# Mutational analysis of a minibinder against a Pol polyprotein

The target was a sequence from the Pol polyprotein of Plakobranchus ocellatus.

Target sequence: MAHADFRPPDYLSLQGNVAENWKSWYQQFQNFLTAKEADHKPDTVKIAMLLNCLGPESLERYNNFEFTGEEDRTSYATVIQKFERHYLGMKRTVFSRYQFWTCVKEEGRPF

Starting binder: GESEEEIRRRIREAFKFHALFFKVMLELFMEAVKKQAEKRRKREEEDDDDEDDEERDEEEIREHLEALIEFMMDNMARDLFFAAQLAKEERRS

The predicted pose of the binder on its target:
Amino acid sequence: MAHADFRPPDYLSLQGNVAENWKSWYQQFQNFLTAKEADHKPDTVKIAMLLNCLGPESLERYNNFEFTGEEDRTSYATVIQKFERHYLGMKRTVFSRYQFWTCVKEEGRPF
Amino acid sequence: GESEEEIRRRIREAFKFHALFFKVMLELFMEAVKKQAEKRRKREEEDDDDEDDEERDEEEIREHLEALIEFMMDNMARDLFFAAQLAKEERRS
């Protein structure tokens, strides 16, 4: 019943401001998970939903992630962190560069 | 119609995506099974009698597999339904 009324998010767009796209997309995906009553499903099921909703470009990105040390590739939280670090890393680089060039701020932090 | 080439491309992309998706999910499932086997071996080293733990581990794996299969079947059904709709070729846009 509730599942039929809630559509999955569109694929994540890698055009434009990817970091901002990720934040918006992730919020929609979290809402989708809650609507599907999936918050307490096994992590591998939540990863499946994540990758299916993210779309093919992000699925290929996932295939290139390296899980090292104590990182658990079957952990939903770890997979989310991988995507966040990747896509927000793009934002951090652009944002830090933007703040530096504006020079309208005092010597604030660079990120 | 107007979109025959587009229909074929979208169908190919959907099948490629879901094939890769299924491969990734099988790999994740196998990793989960391997981690469960490692937990089992560690319990035996600690001399832990855990008949209930073994049953719980088996149930968790079954739940993962059932959910993955259900999710895959839903995706296939949507792809087939979408392809069938596009193949009807409604001339009027």

All structures and changes in binding described here were predicted by a computational model, and none was measured.

## 1. Variant R78L

R78L, in the binder's second helix, left predicted affinity essentially unchanged. The arginine had only grazed target N52, and the leucine made no consistent contact. Binder F17 and F71 also lost their packing against N52, without evident cost. The long, charged side chain therefore seemed to contribute little, and the starting design remained the current lead.

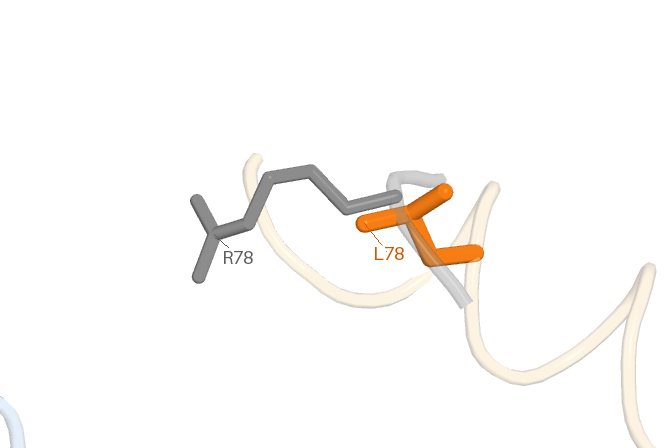
R78L with the old binder overlaid on the new pose, old side chain gray and new orange; target residues, blue in the close-ups, are too distant to appear here. In every panel, a dashed line is a polar contact in that particular model; a bond that most other predictions lack is treated as absent in the text.

## 2. Variant F17I

With F17I, in the first helix, computed binding went down. The phenylalanine ring had lain across target N52, G55, P56 and L59, whereas isoleucine reached only P56. Although still hydrophobic, a compact side chain that branches close to the backbone was probably a poor substitute for a flat ring on this surface. The mutation was not kept.

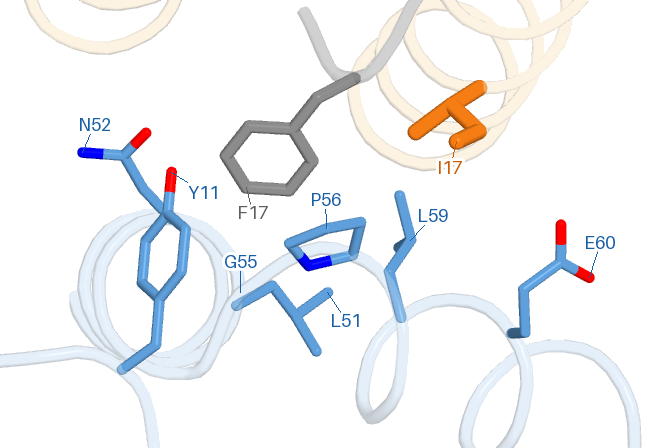
F17I with target Y11, L51, N52, G55, P56, L59 and E60.

## 3. Variant F17M

F17M was predicted to bind worse than the current lead. Methionine held on to target P56 and reached E60, but gave up N52, G55 and L59. Nearby, binder F21 gained L59 and lost A48. Length and flexibility apparently could not replace the rigid face of the ring, and F17 stayed.

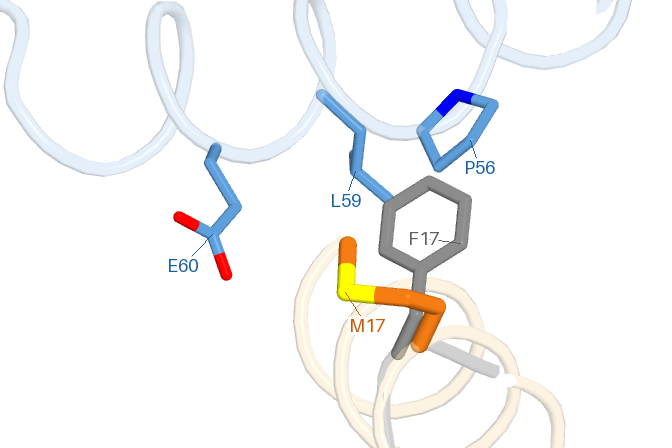
F17M with target P56, L59 and E60, the old binder overlaid on the new pose.

## 4. Variant N75S

By the model, N75S was about as likely to bind as the current lead. The asparagine, in the second helix, had brushed target N52, and the shorter serine formed a hydrogen bond with it. Such a bond may gain little when both partners could otherwise bond with water. The mutation was not carried forward.

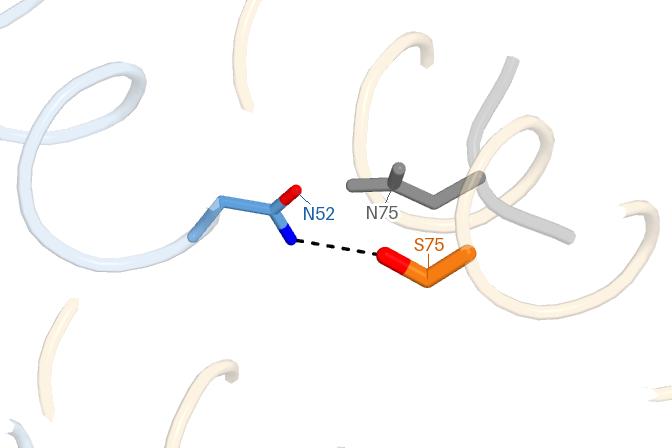
N75S beside target N52.

## 5. Variant F17L

Predicted affinity fell with F17L. The model could not place this variant on the target with confidence, so nothing reliable could be said about what replaced the ring's contacts with N52, G55, P56 and L59. Together with isoleucine and methionine, leucine suggested that hydrophobicity alone was insufficient at binder position 17. The current lead stood.

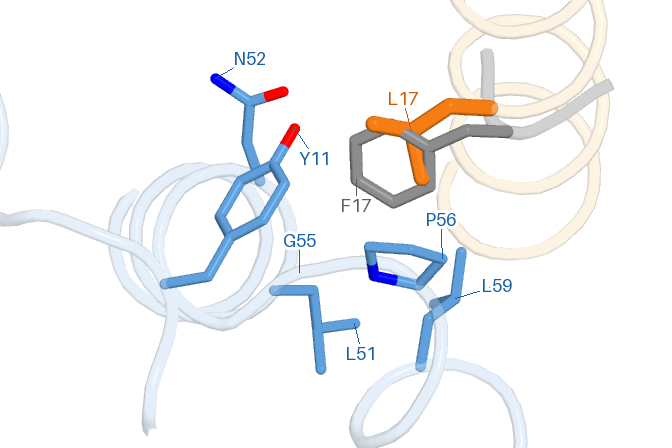
F17L with target Y11, L51, N52, G55, P56 and L59.

## 6. Variant F17H

F17H left computed binding about level. Histidine lost the contacts with target N52 and G55 but still rested against P56 and L59. Though more polar than the three aliphatic replacements, it was the only substitute tolerated, which suggested that a flat aromatic ring mattered most here. Such rings often stack well against proline. With no gain, the current lead retained phenylalanine.

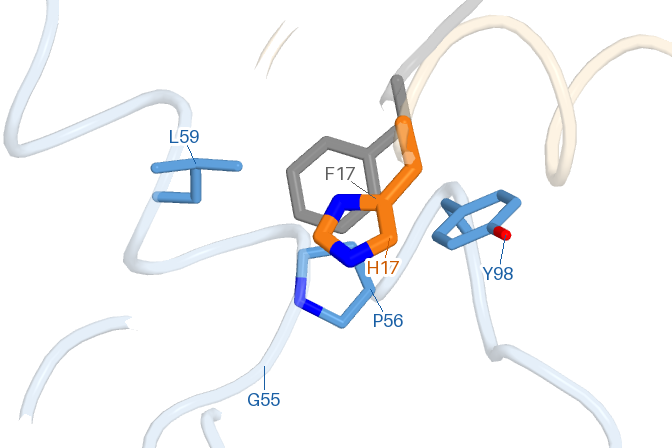
F17H with target G55, P56, L59 and Y98, the old binder overlaid on the new pose.

## 7. Variant M25L

M25L was expected to enhance affinity, and this variant became the current lead. Methionine, in the first helix, had packed against target A48, which leucine met only lightly, so the contacts did not explain the gain. Leucine favors helices and has less flexibility to lose on binding, either of which might have helped.

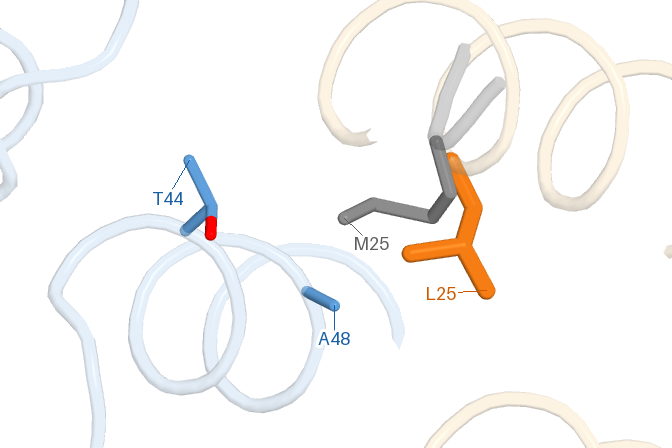
M25L with target T44 and A48.

## 8. Variant A32D

Adding A32D made the current lead less likely to bind, by the model. The alanine, in the first helix, had skimmed target T44 and T74, and aspartate kept only the faint contact with T74. Binder N75 gained a hydrogen bond to target N52, while binder E63 came away from P42. A carboxylate may have been costly to desolvate so near the target, and aspartate also suits helices poorly. Alanine was retained.

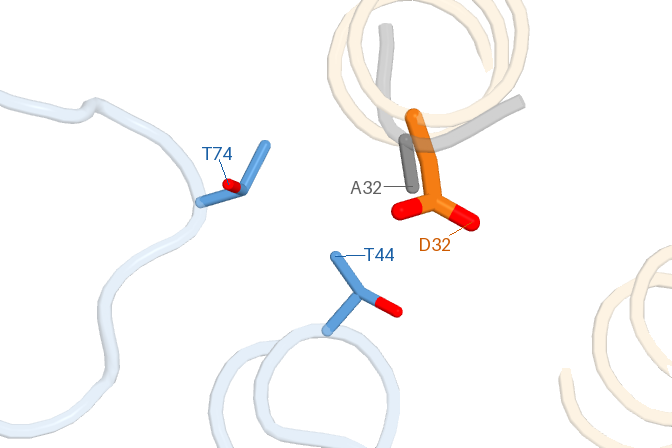
A32D with target T44 and T74.

## 9. Variant F71Y

Computed binding went down sharply with F71Y. The phenylalanine, in the second helix, had covered target A48, M49 and N52. Tyrosine kept A48 and M49 but lost N52, and closer packing of binder L25 against A48 did not compensate. The added hydroxyl plausibly lacked room or a bonding partner on this largely nonpolar patch. The mutation was discarded.

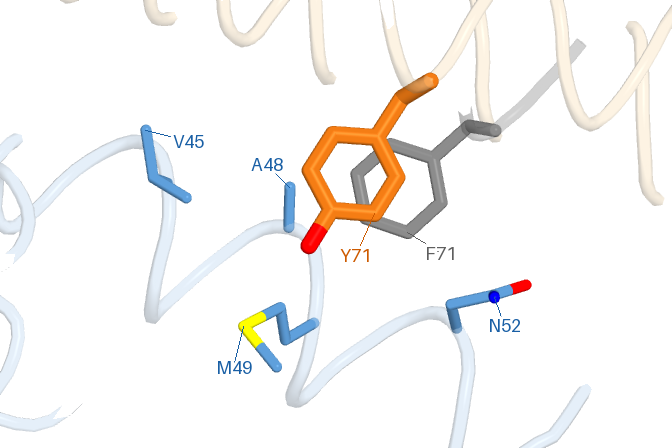
F71Y with target V45, A48, M49 and N52.

## 10. Variant I11H

I11H was predicted to bind better and joined M25L in the current lead. Neither isoleucine nor histidine at this position, early in the first helix, made lasting contact with the target, so the interface offered no explanation. An indirect effect on the binder's own structure was possible.

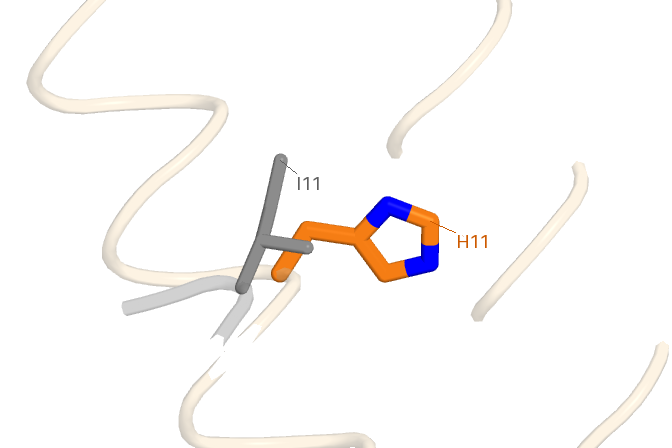
I11H, with no target residue near enough to be drawn.

## 11. Variant F21L

Predicted affinity fell steeply with F21L. The ring, in the first helix, had spanned target A48, L51 and N52; leucine kept the latter two but exchanged A48 for L59. Binder F17 gained target Y11 and binder L25 gained A48. In the second helix, however, E63 lost a salt bridge to target K41, H64 lost V45 and F71 lost M49. The ring may thus have helped seat both helices, and it was kept.

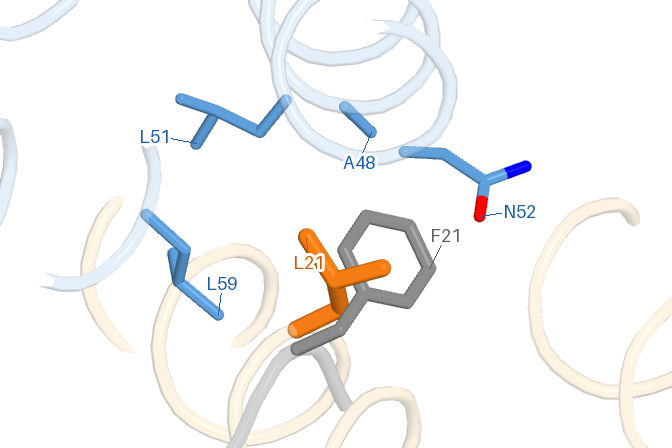
F21L with target A48, L51, N52 and L59.

## 12. Variant L28R

L28R was expected to reduce affinity greatly. The leucine, in the first helix, had nestled against target T44 and I47, while the arginine variant yielded no trustworthy bound structure. A long, charged side chain was probably ill suited to a site formed by isoleucine and threonine, with target R73 nearby, though no modelled contact could confirm this. The current lead was unchanged.

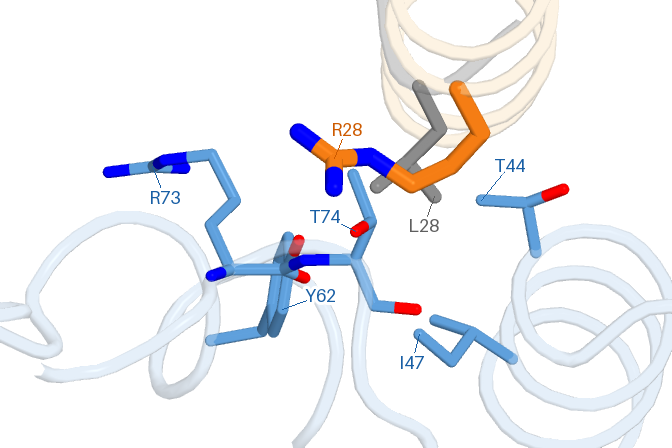
L28R with target T44, I47, Y62, R73 and T74, the variant overlaid on the earlier design's pose.

## 13. Variant K35Y

The K35Y variant was far less likely to bind, by the model, and was set aside. From the first helix, lysine had made a salt bridge with target D72 and a hydrogen bond to T74; tyrosine engaged the target in no stable way. Binder F21 gained L59, but binder E60, E63 and H64 lost their links to target P42, K41 and V45, respectively. The positive charge appeared to be an important anchor on the target's D72–T74 loop.

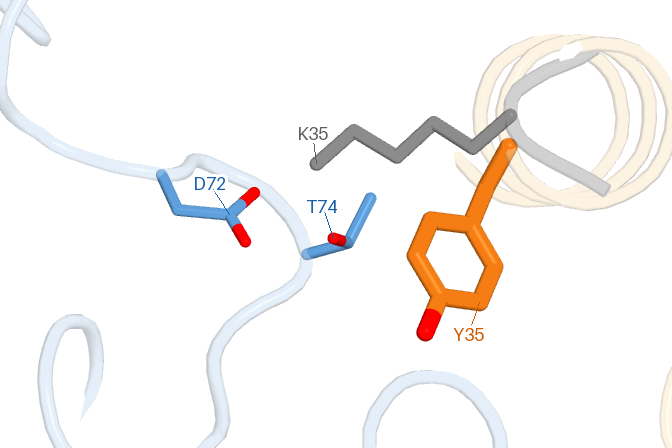
K35Y with target D72 and T74.

## 14. Variant F21Q

F21Q was predicted to bind much worse. Glutamine formed a hydrogen bond to target N52 but gave up the ring's packing against A48, L51 and N52. Binder F17 also lost N52, while binder L25 moved against A48. Since both polar glutamine and nonpolar leucine fared badly, the site seemed to need the size and shape of the ring, which remained in place.

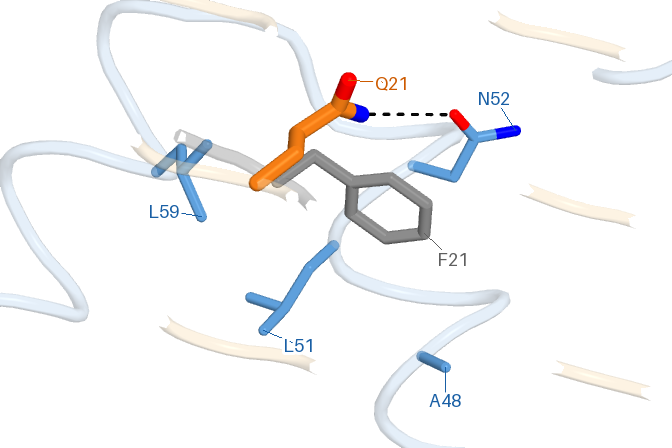
F21Q with target A48, L51, N52 and L59.

## 15. Variant E60N

Computed binding went up with E60N, which entered the current lead alongside I11H and M25L. The glutamate, in the second helix, had leaned on target P42, and the shorter, neutral asparagine only grazed it. Meanwhile, binder L25 and F29 both gained packing against target A48. The benefit may therefore have been indirect, with the smaller side chain letting the first helix settle more closely.

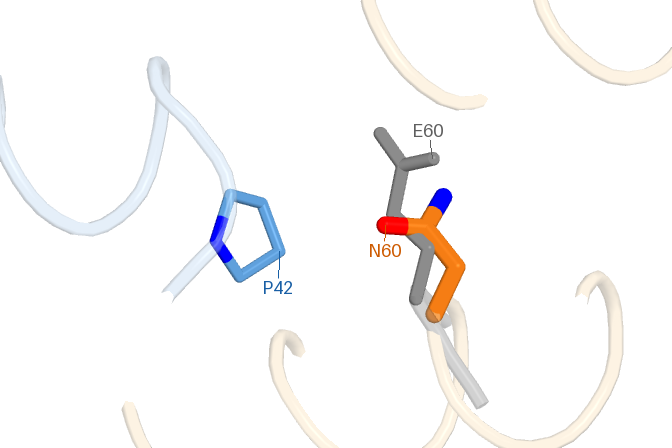
E60N beside target P42.

## 16. Variant F21L with N60 present

Introduced into the updated lead, F21L again caused a large fall in predicted affinity. As before, leucine contacted target L51, N52 and L59 but missed A48. This time binder F29 lost T44, V45 and A48, while binder L28 gained R73. The wider disturbance differed between backgrounds, but its recurrence suggested that F21 supported the surrounding interface. The mutation was rejected.

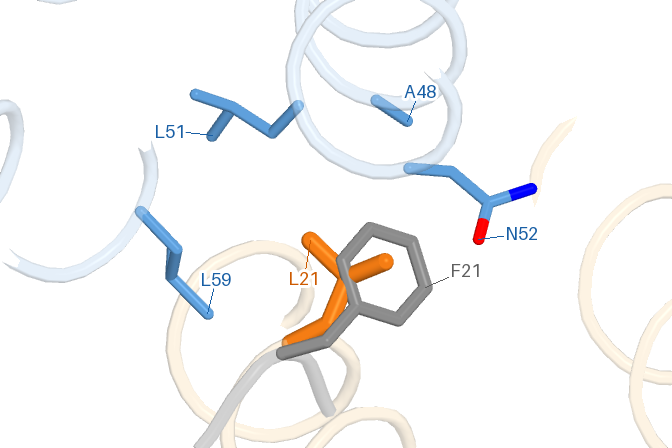
F21L in the N60 background, with target A48, L51, N52 and L59.

## 17. Variant F71Y with N60 present

F71Y in the updated lead was expected to reduce affinity severely. Tyrosine retained none of the ring's contacts with target A48, M49 and N52, and binder F29 lost T44, V45 and A48. New packing of binder N60 against P42 and H64 against T44 did not offset this. In both backgrounds the site seemed intolerant of the extra hydroxyl, so F71 was preserved.

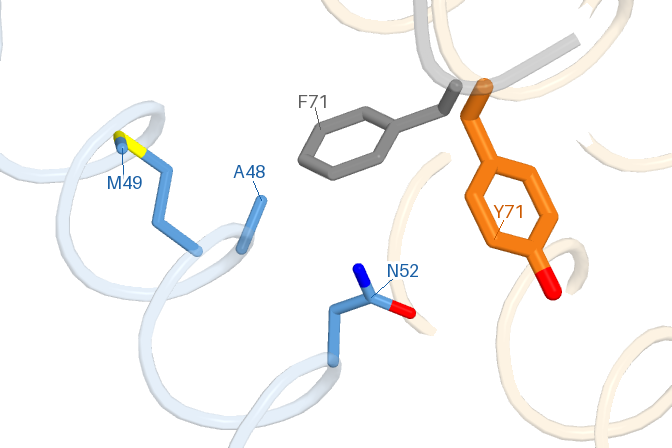
F71Y in the N60 background, with target A48, M49 and N52.

## The final design and the target's preferences

The best design overall was I11H+M25L+E60N. It was predicted to bind far better than the starting binder, and its interface was modelled with confidence.

Final binder: GESEEEIRRRHREAFKFHALFFKVLLELFMEAVKKQAEKRRKREEEDDDDEDDEERDEENIREHLEALIEFMMDNMARDLFFAAQLAKEERRS

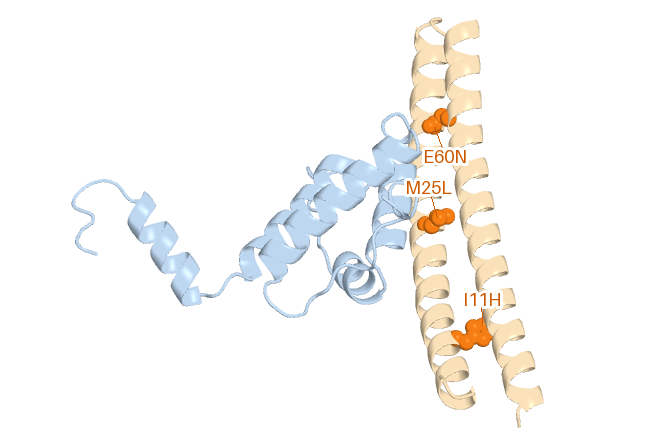
The final complex, with the target pale blue, the binder pale orange and the side chains that differ from the start as orange spheres.

The predictions favored an aromatic core on the target's helical surface: binder F21 over A48, L51 and N52, F71 over A48, M49 and N52, and a flat ring at position 17 over P56 and L59, where histidine could stand in for phenylalanine. Around this core, they favored nonpolar L28 against target I47 and small A32 beside T44, with K35 supplying a positive charge to D72 at the edge.

Other contacts were modelled but never tested by mutation. Binder L20 and V24 met target L59, F29 covered T44, V45 and A48, and A67 met V45, while E63 paired with K41 and H64 hydrogen-bonded to T44.

The predicted gains came from outside the aromatic core, with leucine at binder position 25, asparagine at 60 and histidine at 11, none of which improved its own contacts when introduced. The predictions argued against aliphatic residues at 17, leucine or glutamine at 21, tyrosine at 35 or 71, arginine at 28 and aspartate at 32. New hydrogen bonds to target N52 never came with a predicted gain, and the model favored keeping that residue covered by phenylalanine rings.